Interviewer: Which surface does this nanobody cover on its target, the bacterial vanillate O-demethylase oxidoreductase VanB?

The target sequence is: MDNTEYSDRIERSVVIQASRGRVWRALTSAEEFGRWFGVDLKGQTFVAGQQTRGQTIYPGYEHMKFDVVVERIEAMDVFSFRWHPYAVDPTVDYSQEPATLVTFTLTEAPRNGTLLAVVESGFDHVPAHRRLEAFGMNSRAWEYQMNNIGQYIATYPGEQGRR

The starting binder is: QLQLVESGGGLVQAGGSMRLSCAASGTISDYSMGWHRQAPGKQRELVARINGQVTHYDDSVKGRFTISRDNTKNTVYLQMNSLKVEDTAVYYCAAEKPRVPTFSGKFETYWGQGTQVTVSS

In silico complex, binder last:
């Protein structure tokens, strides 16, 4: 992995052969989000301005928690939240660090597909001693997660979206 | 463990094209597959990566190189077009996946032995 450089932002995208509504539900239903992301969010709802917390579903990694403050929910268009990237050390209180912003956007793609893009920004404010590693690990993570949501939707094409 | 064997390297003139192949000894569908290169006197650098349908390219190769995969043949390809002398390097195939969730930081990583690409002016 190339760990010698970083940027203030990570950008990744995937074209998903599914409707915008289906992709939107996979992003913004907390339970569905957790299923492809790998965290338990059953019974939760993303609410702008509020915290959403969940545990990883993987045994031995219970200390690695999903812990976000939801920022924007603009139906069928933008979903964003703030968190702390690569927050994997259980002895560290990451809440004292500035958060990065994760922003998902949906646009049209050919053949009735959906272009899902994710941008994580604000790495310039991550403490210098961990910034390069956090950027590198989250860059890799978003590549996997963009594939994961695509595979999840392909496996569960779902009901038709409600209007 | 997963073994990777690169092929397709050799000598090519600037402006030419070449396709590298990487044959895996087992199933690669769960792996992020990539090509890295190491030029003489330089550090190994990422060229391209593919995870499912999600691709990423180093800026120096965008628009000229295309990574692709055939999971049924456990093979990854790098199509290199408009080759430049500065593309001369040993090219390495890599396979990588997280051992657990993608945010855990623990990865299984496998490397091939490399194939030489030499671009002459």
């Amino acid at each position: 992995m190339d760990n010698t450089e970083y940027s203030d932002r990570i950008e990744r995208s995937v074209v998903i052969q599914a409707s915008r509504g289906r992709v939107w539900r996979a992003l913004t239903s907390a339970e569905e989000f957790g299923r492809w992301f790998g965290v338990d969010l059953k019974g939760q709802t993303f609410v702008a301005g509020q915290q959403t917390r969940g545990q990883t579903i993987y045994p031995g990694y219970e200390h690695m928690k999903f812990d976000v403050v939801v920022e924007r929910i603009e139906a069928m268009d933008v979903f964003s939240f703030r968190w702390h990237p690569y927050a994997v050390d259980p002895t560290v209180d990451y809440s004292q660090e500035p958060a990065t912003l994760v922003t998902f956007t949906l646009t049209e793609a050919p053949r009735n597909g959906t272009l899902l893009a994710v941008v994580e920004s604000g790495f310039d404010h991550v403490p210098a001693h961990r910034r390069l590693e956090a950027f590198g690990m989250n860059s890799r993570a978003w590549e996997y997660q963009m594939n994961n949501i695509g595979q999840y939707i392909a496996t569960y094409p779902g009901e038709q979206g409600r209007r | 463990q997963l073994q990777l064997v690169e092929s397709g390297g050799g000598l090519v003139q600037a402006g030419g094209s070449m396709r590298l192949s990487c044959a895996a000894s087992g199933t690669i569908s769960d792996y992020s597959m990539g090509w890295h290169r190491q030029a003489p006197g330089k550090q190994r650098e990422l060229v391209a990566r593919i995870n499912g349908q999600v691709t990423h390219y180093d800026d120096s190769v965008k628009g000229r190189f295309t990574i692709s995969r055939d999971n049924t043949k456990n093979t990854v390809y790098l199509q290199m077009n408009s080759l430049k002398v500065e593309d001369t390097a040993v090219y390495y195939c890599a396979a990588e996946k997280p051992r657990v969730p993608t945010f855990s930081g623990k990865f299984e990583t496998y490397w091939g032995q490399g194939t030489q690409v030499t671009v002459s002016s």

Designer: It covers a target helix bearing Arg140, Glu143, Tyr144 and Asn147, flanked by Arg12 and Val14 on a strand and a largely hydrophobic patch around Phe37, Tyr58 and Met64. Numbering is sequential along each chain, not by antibody convention. All structures and binding outcomes are a model's predictions, not measurements.

Interviewer: Take three binder changes: glycine 52 to asparagine in CDR2, plus proline 98 to glutamine and valine 100 to glutamate in CDR3. On the target, the glycine grazes Asn147, the proline meets Tyr144, and the valine lies against Tyr58 and Tyr61. Is this design worse at binding than the start?

Designer: No, it's predicted to be better, and all three carry forward. Binder Asn52 hydrogen-bonds to Asn147 and binder Glu100 to Tyr58, while the glutamine stays against Tyr144. The new bonds may help, though no change is isolated.

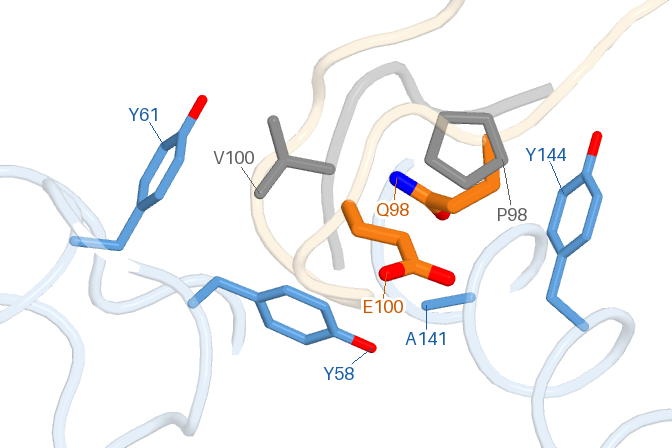
Valine 100 to glutamate and proline 98 to glutamine near Tyr58 and Tyr144, with old side chains gray, new ones orange and target residues blue. Throughout, dashed lines are the polar contacts of just the one model drawn; the discussion ignores those that don't recur across predictions.

Interviewer: Binder Asn51 touches the target's Glu143, Tyr144 and Asn147, and binder Thr102 meets Ala141 and Gln145. If I introduce asparagine 51 to phenylalanine, glutamate 100 to valine and threonine 102 to valine, does binding go down?

Designer: Yes, predicted binding drops sharply, with no reliable placement. Removing the hydrogen bond to Tyr58 may contribute.

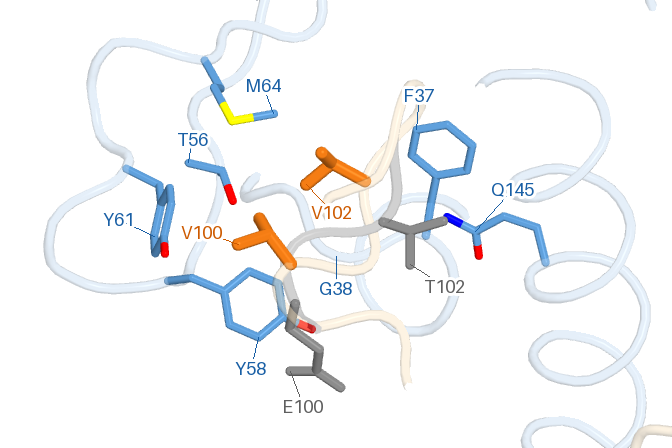
Threonine 102 to valine and glutamate 100 to valine, near target Tyr58 and Gln145.

Interviewer: In CDR1, Ser32 hydrogen-bonds to target Glu143 and touches Tyr144. Does serine 32 to isoleucine, with asparagine 51 to phenylalanine and glutamate 100 to valine, enhance binding?

Designer: No, it greatly reduces modelled binding. Two hydrogen-bonding side chains disappear, but the complex is too uncertain to establish a cause.

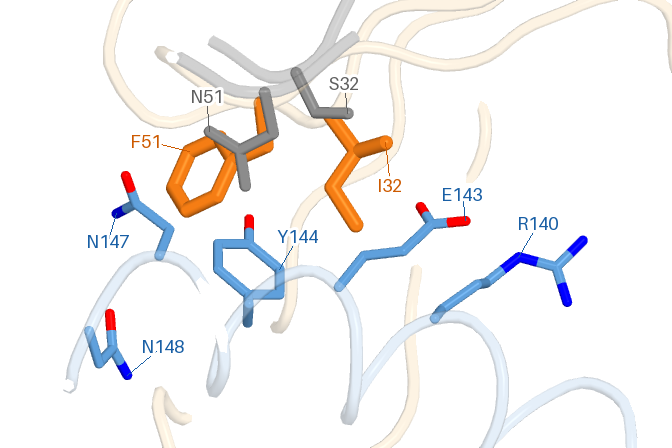
Asparagine 51 to phenylalanine and serine 32 to isoleucine, near target Glu143 and Tyr144.

Interviewer: Binder Val54 rests against Val14, Glu143, Met146 and Asn147; binder His56 hydrogen-bonds to Arg12; binder Phe107 covers Met137, Arg140 and Tyr144. What follows from valine 54 to lysine, histidine 56 to aspartate and phenylalanine 107 to isoleucine?

Designer: Decline, in the prediction. The binder sits differently: the lysine pairs with target Asp40, the aspartate nears like-charged Glu31, and the isoleucine meets Tyr58. The new charges may favor this displacement.

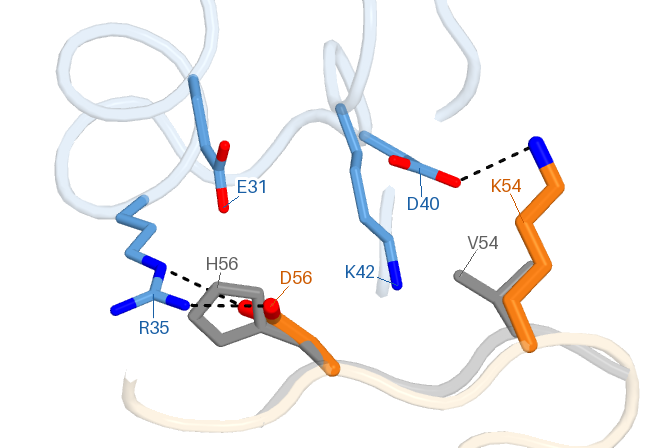
Valine 54 to lysine and histidine 56 to aspartate, overlaid near target Glu31 and Asp40.

Interviewer: Binder Glu96 forms a salt bridge with Arg140 and hydrogen bonds with Tyr144, while binder Phe103 nestles against target residues including Phe37, Trp83 and Trp142. Can serine 32 to threonine, glutamate 96 to lysine and phenylalanine 103 to proline be regarded as beneficial?

Designer: No, they're predicted to be very detrimental, leaving no dependable arrangement. Lysine probably repels Arg140, and proline offers much less packing surface.

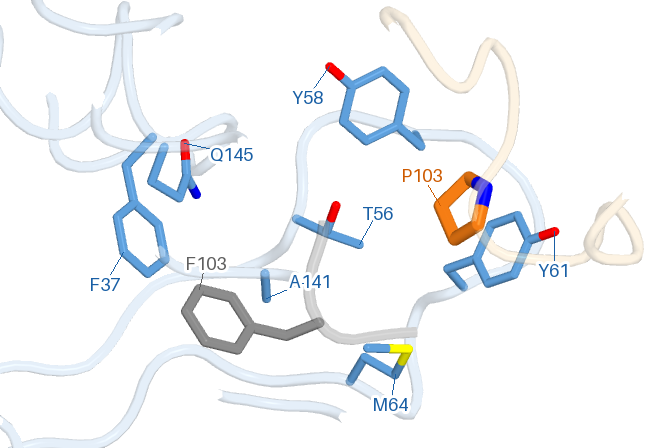
Phenylalanine 103 to proline, overlaid near target Phe37 and Met64.

Interviewer: Histidine 56 to phenylalanine, glutamine 98 to lysine and glutamate 100 to valine replace the partners of target Arg12, Tyr144 and Tyr58. Is that worse than the best design so far?

Designer: Yes, far worse in the model, which cannot place it confidently. Losing the hydrogen bonds to Arg12 and Tyr58 could matter.

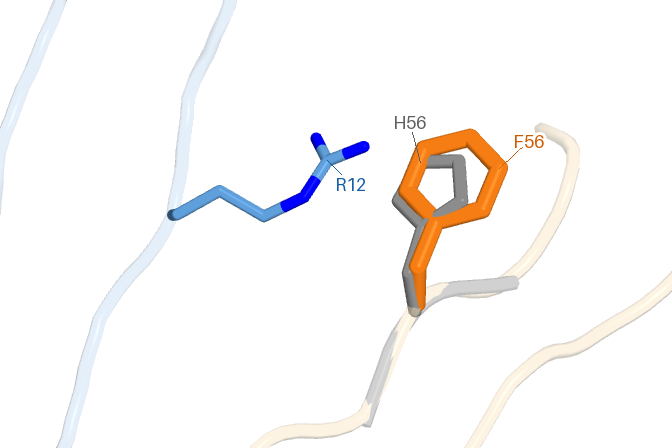
Histidine 56 to phenylalanine, beside target Arg12.

Interviewer: Binder Ile50 skims Glu143, and binder Ser104 touches Met64. With isoleucine 50 to phenylalanine, asparagine 51 to aspartate and serine 104 to glutamate, does binding fall?

Designer: Yes, it's expected to fall steeply. No clear complex emerges, but the aspartate might repel target Glu143.

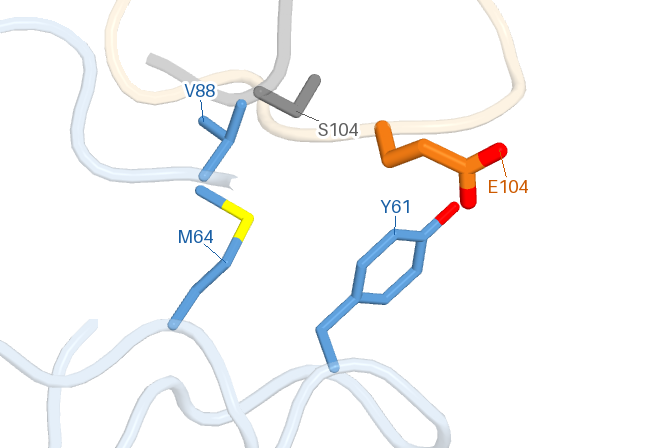
Serine 104 to glutamate, overlaid near target Met64.

Interviewer: Do serine 32 to tyrosine, histidine 56 to leucine and serine 104 to tyrosine, at the contacts with target Glu143, Arg12 and Met64, enhance binding?

Designer: No, computed binding is much reduced and the placement uncertain. The tyrosines may crowd the interface, and leucine's side chain cannot hydrogen-bond.

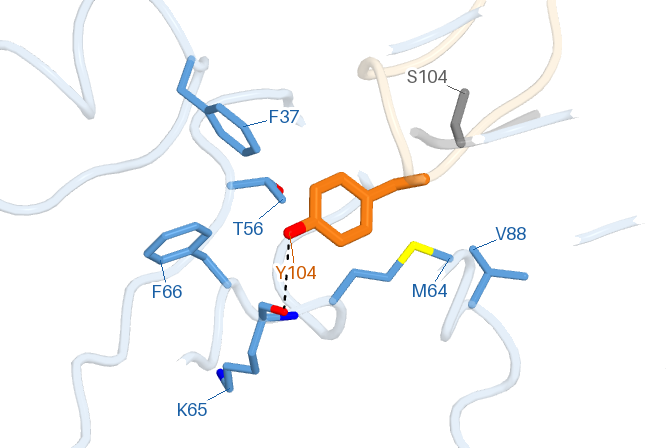
Serine 104 to tyrosine, near target Met64 and Phe66.

Interviewer: Binder Gln53 only brushes Val15. How would you sum up glutamine 53 to proline, with serine 32 to tyrosine and asparagine 51 to isoleucine facing the helix?

Designer: A large predicted decline. There are no trustworthy contacts to read, though proline could distort CDR2.

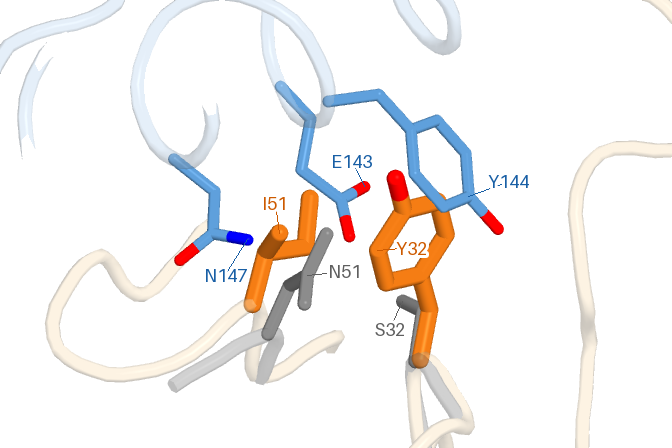
Asparagine 51 to isoleucine and serine 32 to tyrosine, overlaid near target Tyr144.

Interviewer: Are serine 32 to tyrosine, valine 54 to histidine and phenylalanine 103 to tryptophan beneficial, at the contacts with target Glu143, Val14 and Phe37?

Designer: No, they're modelled as strongly detrimental, with no settled fit. All three add bulk, perhaps more than fits.

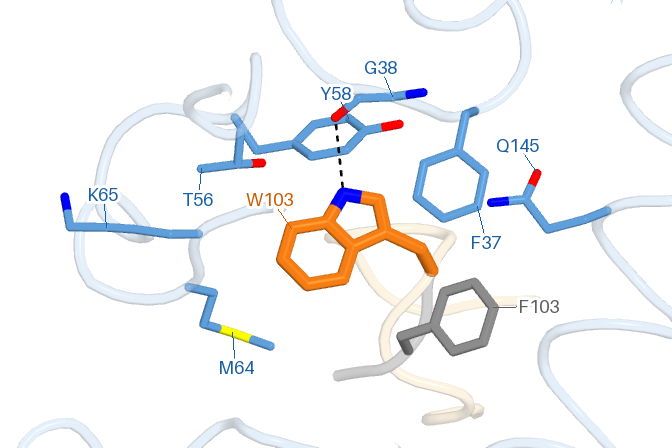
Phenylalanine 103 to tryptophan, near target Phe37 and Met64.

Interviewer: Binder Thr109 just reaches Arg140. Is binding worse with threonine 109 to aspartate, plus serine 104 to methionine by Met64 and phenylalanine 107 to tyrosine on the helix?

Designer: Yes, it's predicted to be far worse. The geometry is unresolved, but burying tyrosine's hydroxyl could be costly.

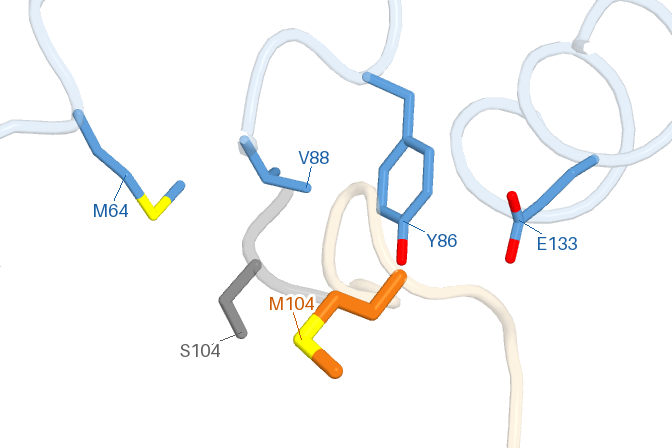
Serine 104 to methionine, overlaid near target Met64 and Tyr86.

Interviewer: Binder Pro101 lies against Tyr58, Tyr61 and Met64. If I introduce serine 32 to alanine, proline 101 to leucine and phenylalanine 103 to arginine, does binding go down?

Designer: Yes, modelled binding plunges, without a convincing complex. Arginine probably suits the hydrophobic patch poorly.

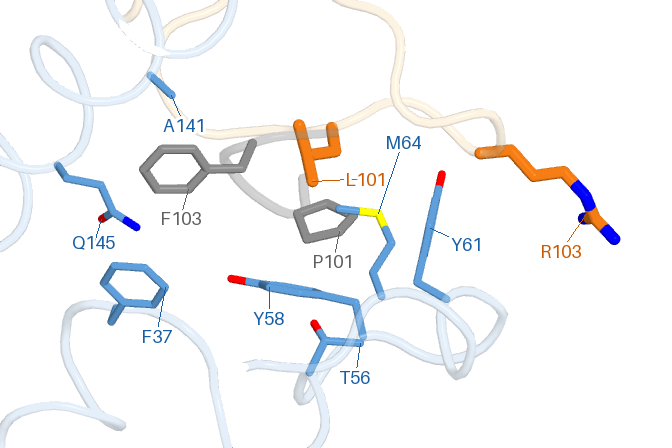
Phenylalanine 103 to arginine and proline 101 to leucine, overlaid near target Phe37 and Tyr58.

Interviewer: Serine 32 to isoleucine, asparagine 51 to phenylalanine and asparagine 52 to glycine replace polar partners of target Glu143, Tyr144 and Asn147. Do they enhance binding?

Designer: Yes, they greatly enhance predicted binding, making this the best design so far and the new base. The isoleucine presses against Arg140 and Tyr144, and the phenylalanine against Tyr144 and Asn147. The glycine hardly reaches Asn147, but binder Gln53 gains a backbone hydrogen bond to it. Hydrophobic packing around Tyr144 seems to outweigh several lost hydrogen bonds, including the one to Tyr58.

Context matters: the same isoleucine and phenylalanine fare badly in the binder with Asn52 and Val100. Glycine may give the loop needed freedom, or keeping Glu100 may count.

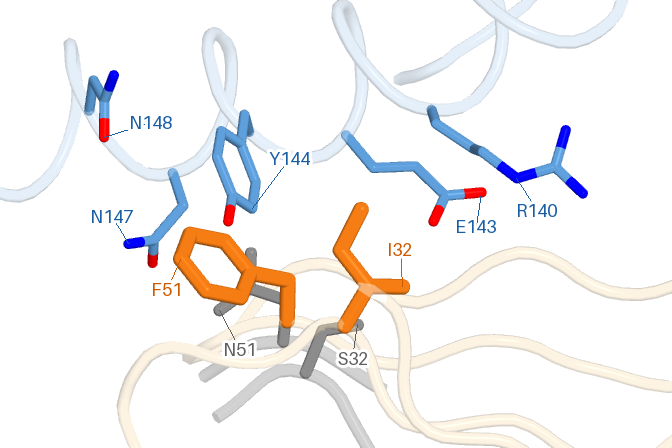
Asparagine 51 to phenylalanine and serine 32 to isoleucine, near target Arg140, Tyr144 and Asn147.

Interviewer: Now binder Lys97 grazes Tyr144, while binder Thr102 and Ser104 skim the loops around Met64. What about lysine 97 to methionine, threonine 102 to tyrosine and serine 104 to tryptophan?

Designer: Decline, as computed. The methionine meets target Arg140, the tyrosine hydrogen-bonds to Gly38's backbone, and the tryptophan occupies the Phe37 patch. The binder shifts, however, so these contacts may come at the expense of a better fit.

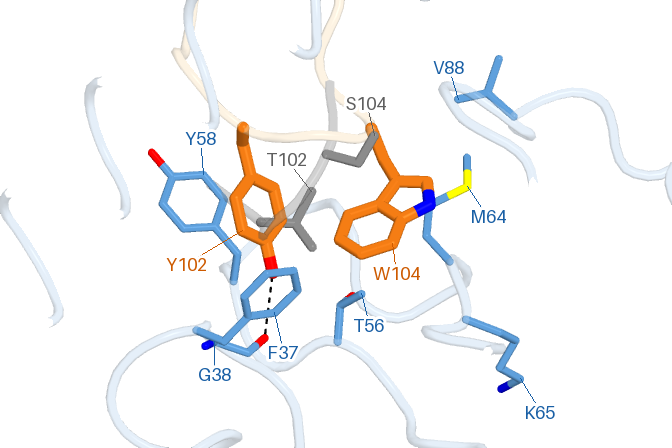
Serine 104 to tryptophan and threonine 102 to tyrosine, near target Phe37 and Gly38.

Interviewer: Binder Arg49 forms a salt bridge with Glu143. Is arginine 49 to lysine beneficial alongside isoleucine 32 to glutamate and phenylalanine 107 to alanine, both at contacts with Arg140 and Tyr144?

Designer: No, the predicted harm is large and the docking unreliable. Stripping hydrophobic cover from the helix is a plausible cause.

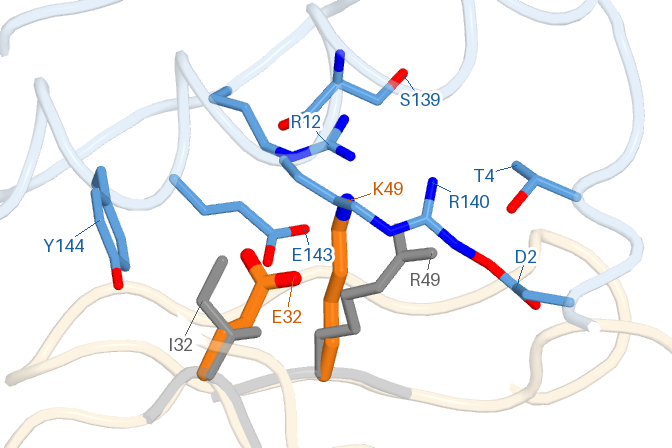
Arginine 49 to lysine and isoleucine 32 to glutamate, overlaid near target Arg140 and Glu143.

Interviewer: Phenylalanine 51 to asparagine, valine 54 to tyrosine and threonine 109 to phenylalanine alter neighbors of target Tyr144, Val14 and Arg140. Is that worse than the best design so far?

Designer: Yes, much worse by prediction, with no secure placement. One ring leaves Tyr144, and tyrosine may overfill valine's space.

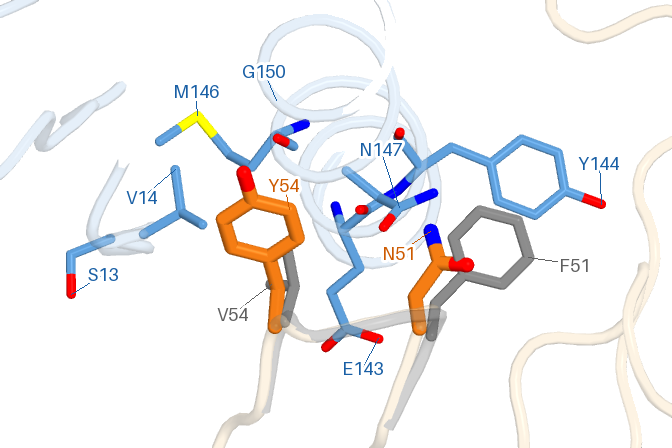
Valine 54 to tyrosine and phenylalanine 51 to asparagine, overlaid near target Val14 and Tyr144.

Interviewer: If I combine phenylalanine 51 to asparagine, histidine 56 to leucine and serine 104 to tyrosine, by target Tyr144, Arg12 and Met64, does binding drop?

Designer: Yes, computed binding drops heavily. The structure is doubtful, but losing both ring packing and the Arg12 hydrogen bond could explain it.

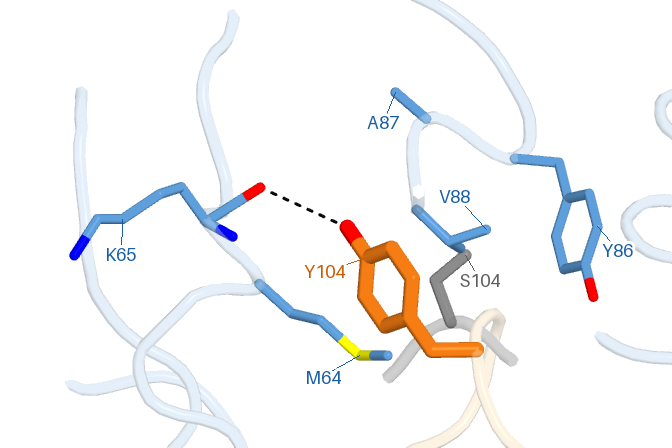
Serine 104 to tyrosine, near target Met64 and Tyr86.

Interviewer: Binder Gly105 lightly touches Tyr86, Val88 and Met137. Does glycine 105 to phenylalanine enhance binding, with glycine 52 to tyrosine by Asn147 and histidine 56 to tryptophan by Arg12?

Designer: No, expected binding is far lower, with no credible arrangement. Replacing glycines with rings may crowd or strain the loops.

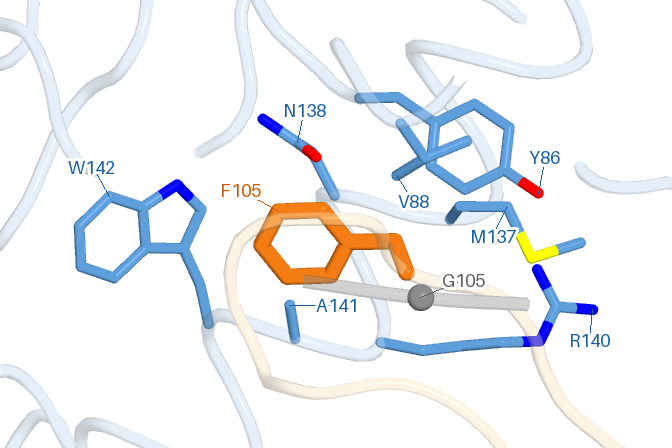
Glycine 105 to phenylalanine, overlaid near target Tyr86 and Met137.

Interviewer: Which design is best overall?

Designer: The one carrying serine 32 to isoleucine, asparagine 51 to phenylalanine, proline 98 to glutamine and valine 100 to glutamate. It's predicted to bind far better than the start, with moderate confidence in the interface.

Its sequence is: QLQLVESGGGLVQAGGSMRLSCAASGTISDYIMGWHRQAPGKQRELVARIFGQVTHYDDSVKGRFTISRDNTKNTVYLQMNSLKVEDTAVYYCAAEKQREPTFSGKFETYWGQGTQVTVSS

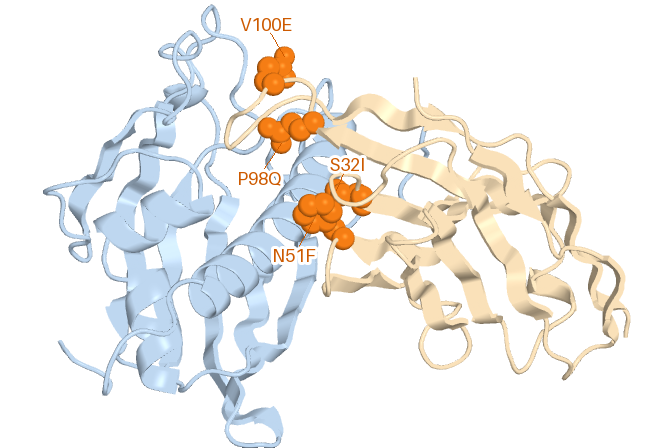
The final complex, with target pale blue, binder pale orange and side chains differing from the start as orange spheres.

Interviewer: What does this target want from a binder?

Designer: The predictions favor hydrophobic cover around target Tyr144, from binder Ile32, Phe51 and Phe107. They also favor binder Phe103 in the Phe37 patch, Pro101 against target Tyr58 and Tyr61, and compact Val54 against target Val14 and Met146. Polar partners complete the interface: binder Arg49, Glu96 and His56 pair with target Glu143, Arg140 and Arg12, respectively.

They disfavor designs that reverse the charge at binder position 96, replace the phenylalanines at 103 or 107, or put large rings at 32, 52, 54, 104 or 105. Because the changes come in groups, these preferences at individual positions remain inferences.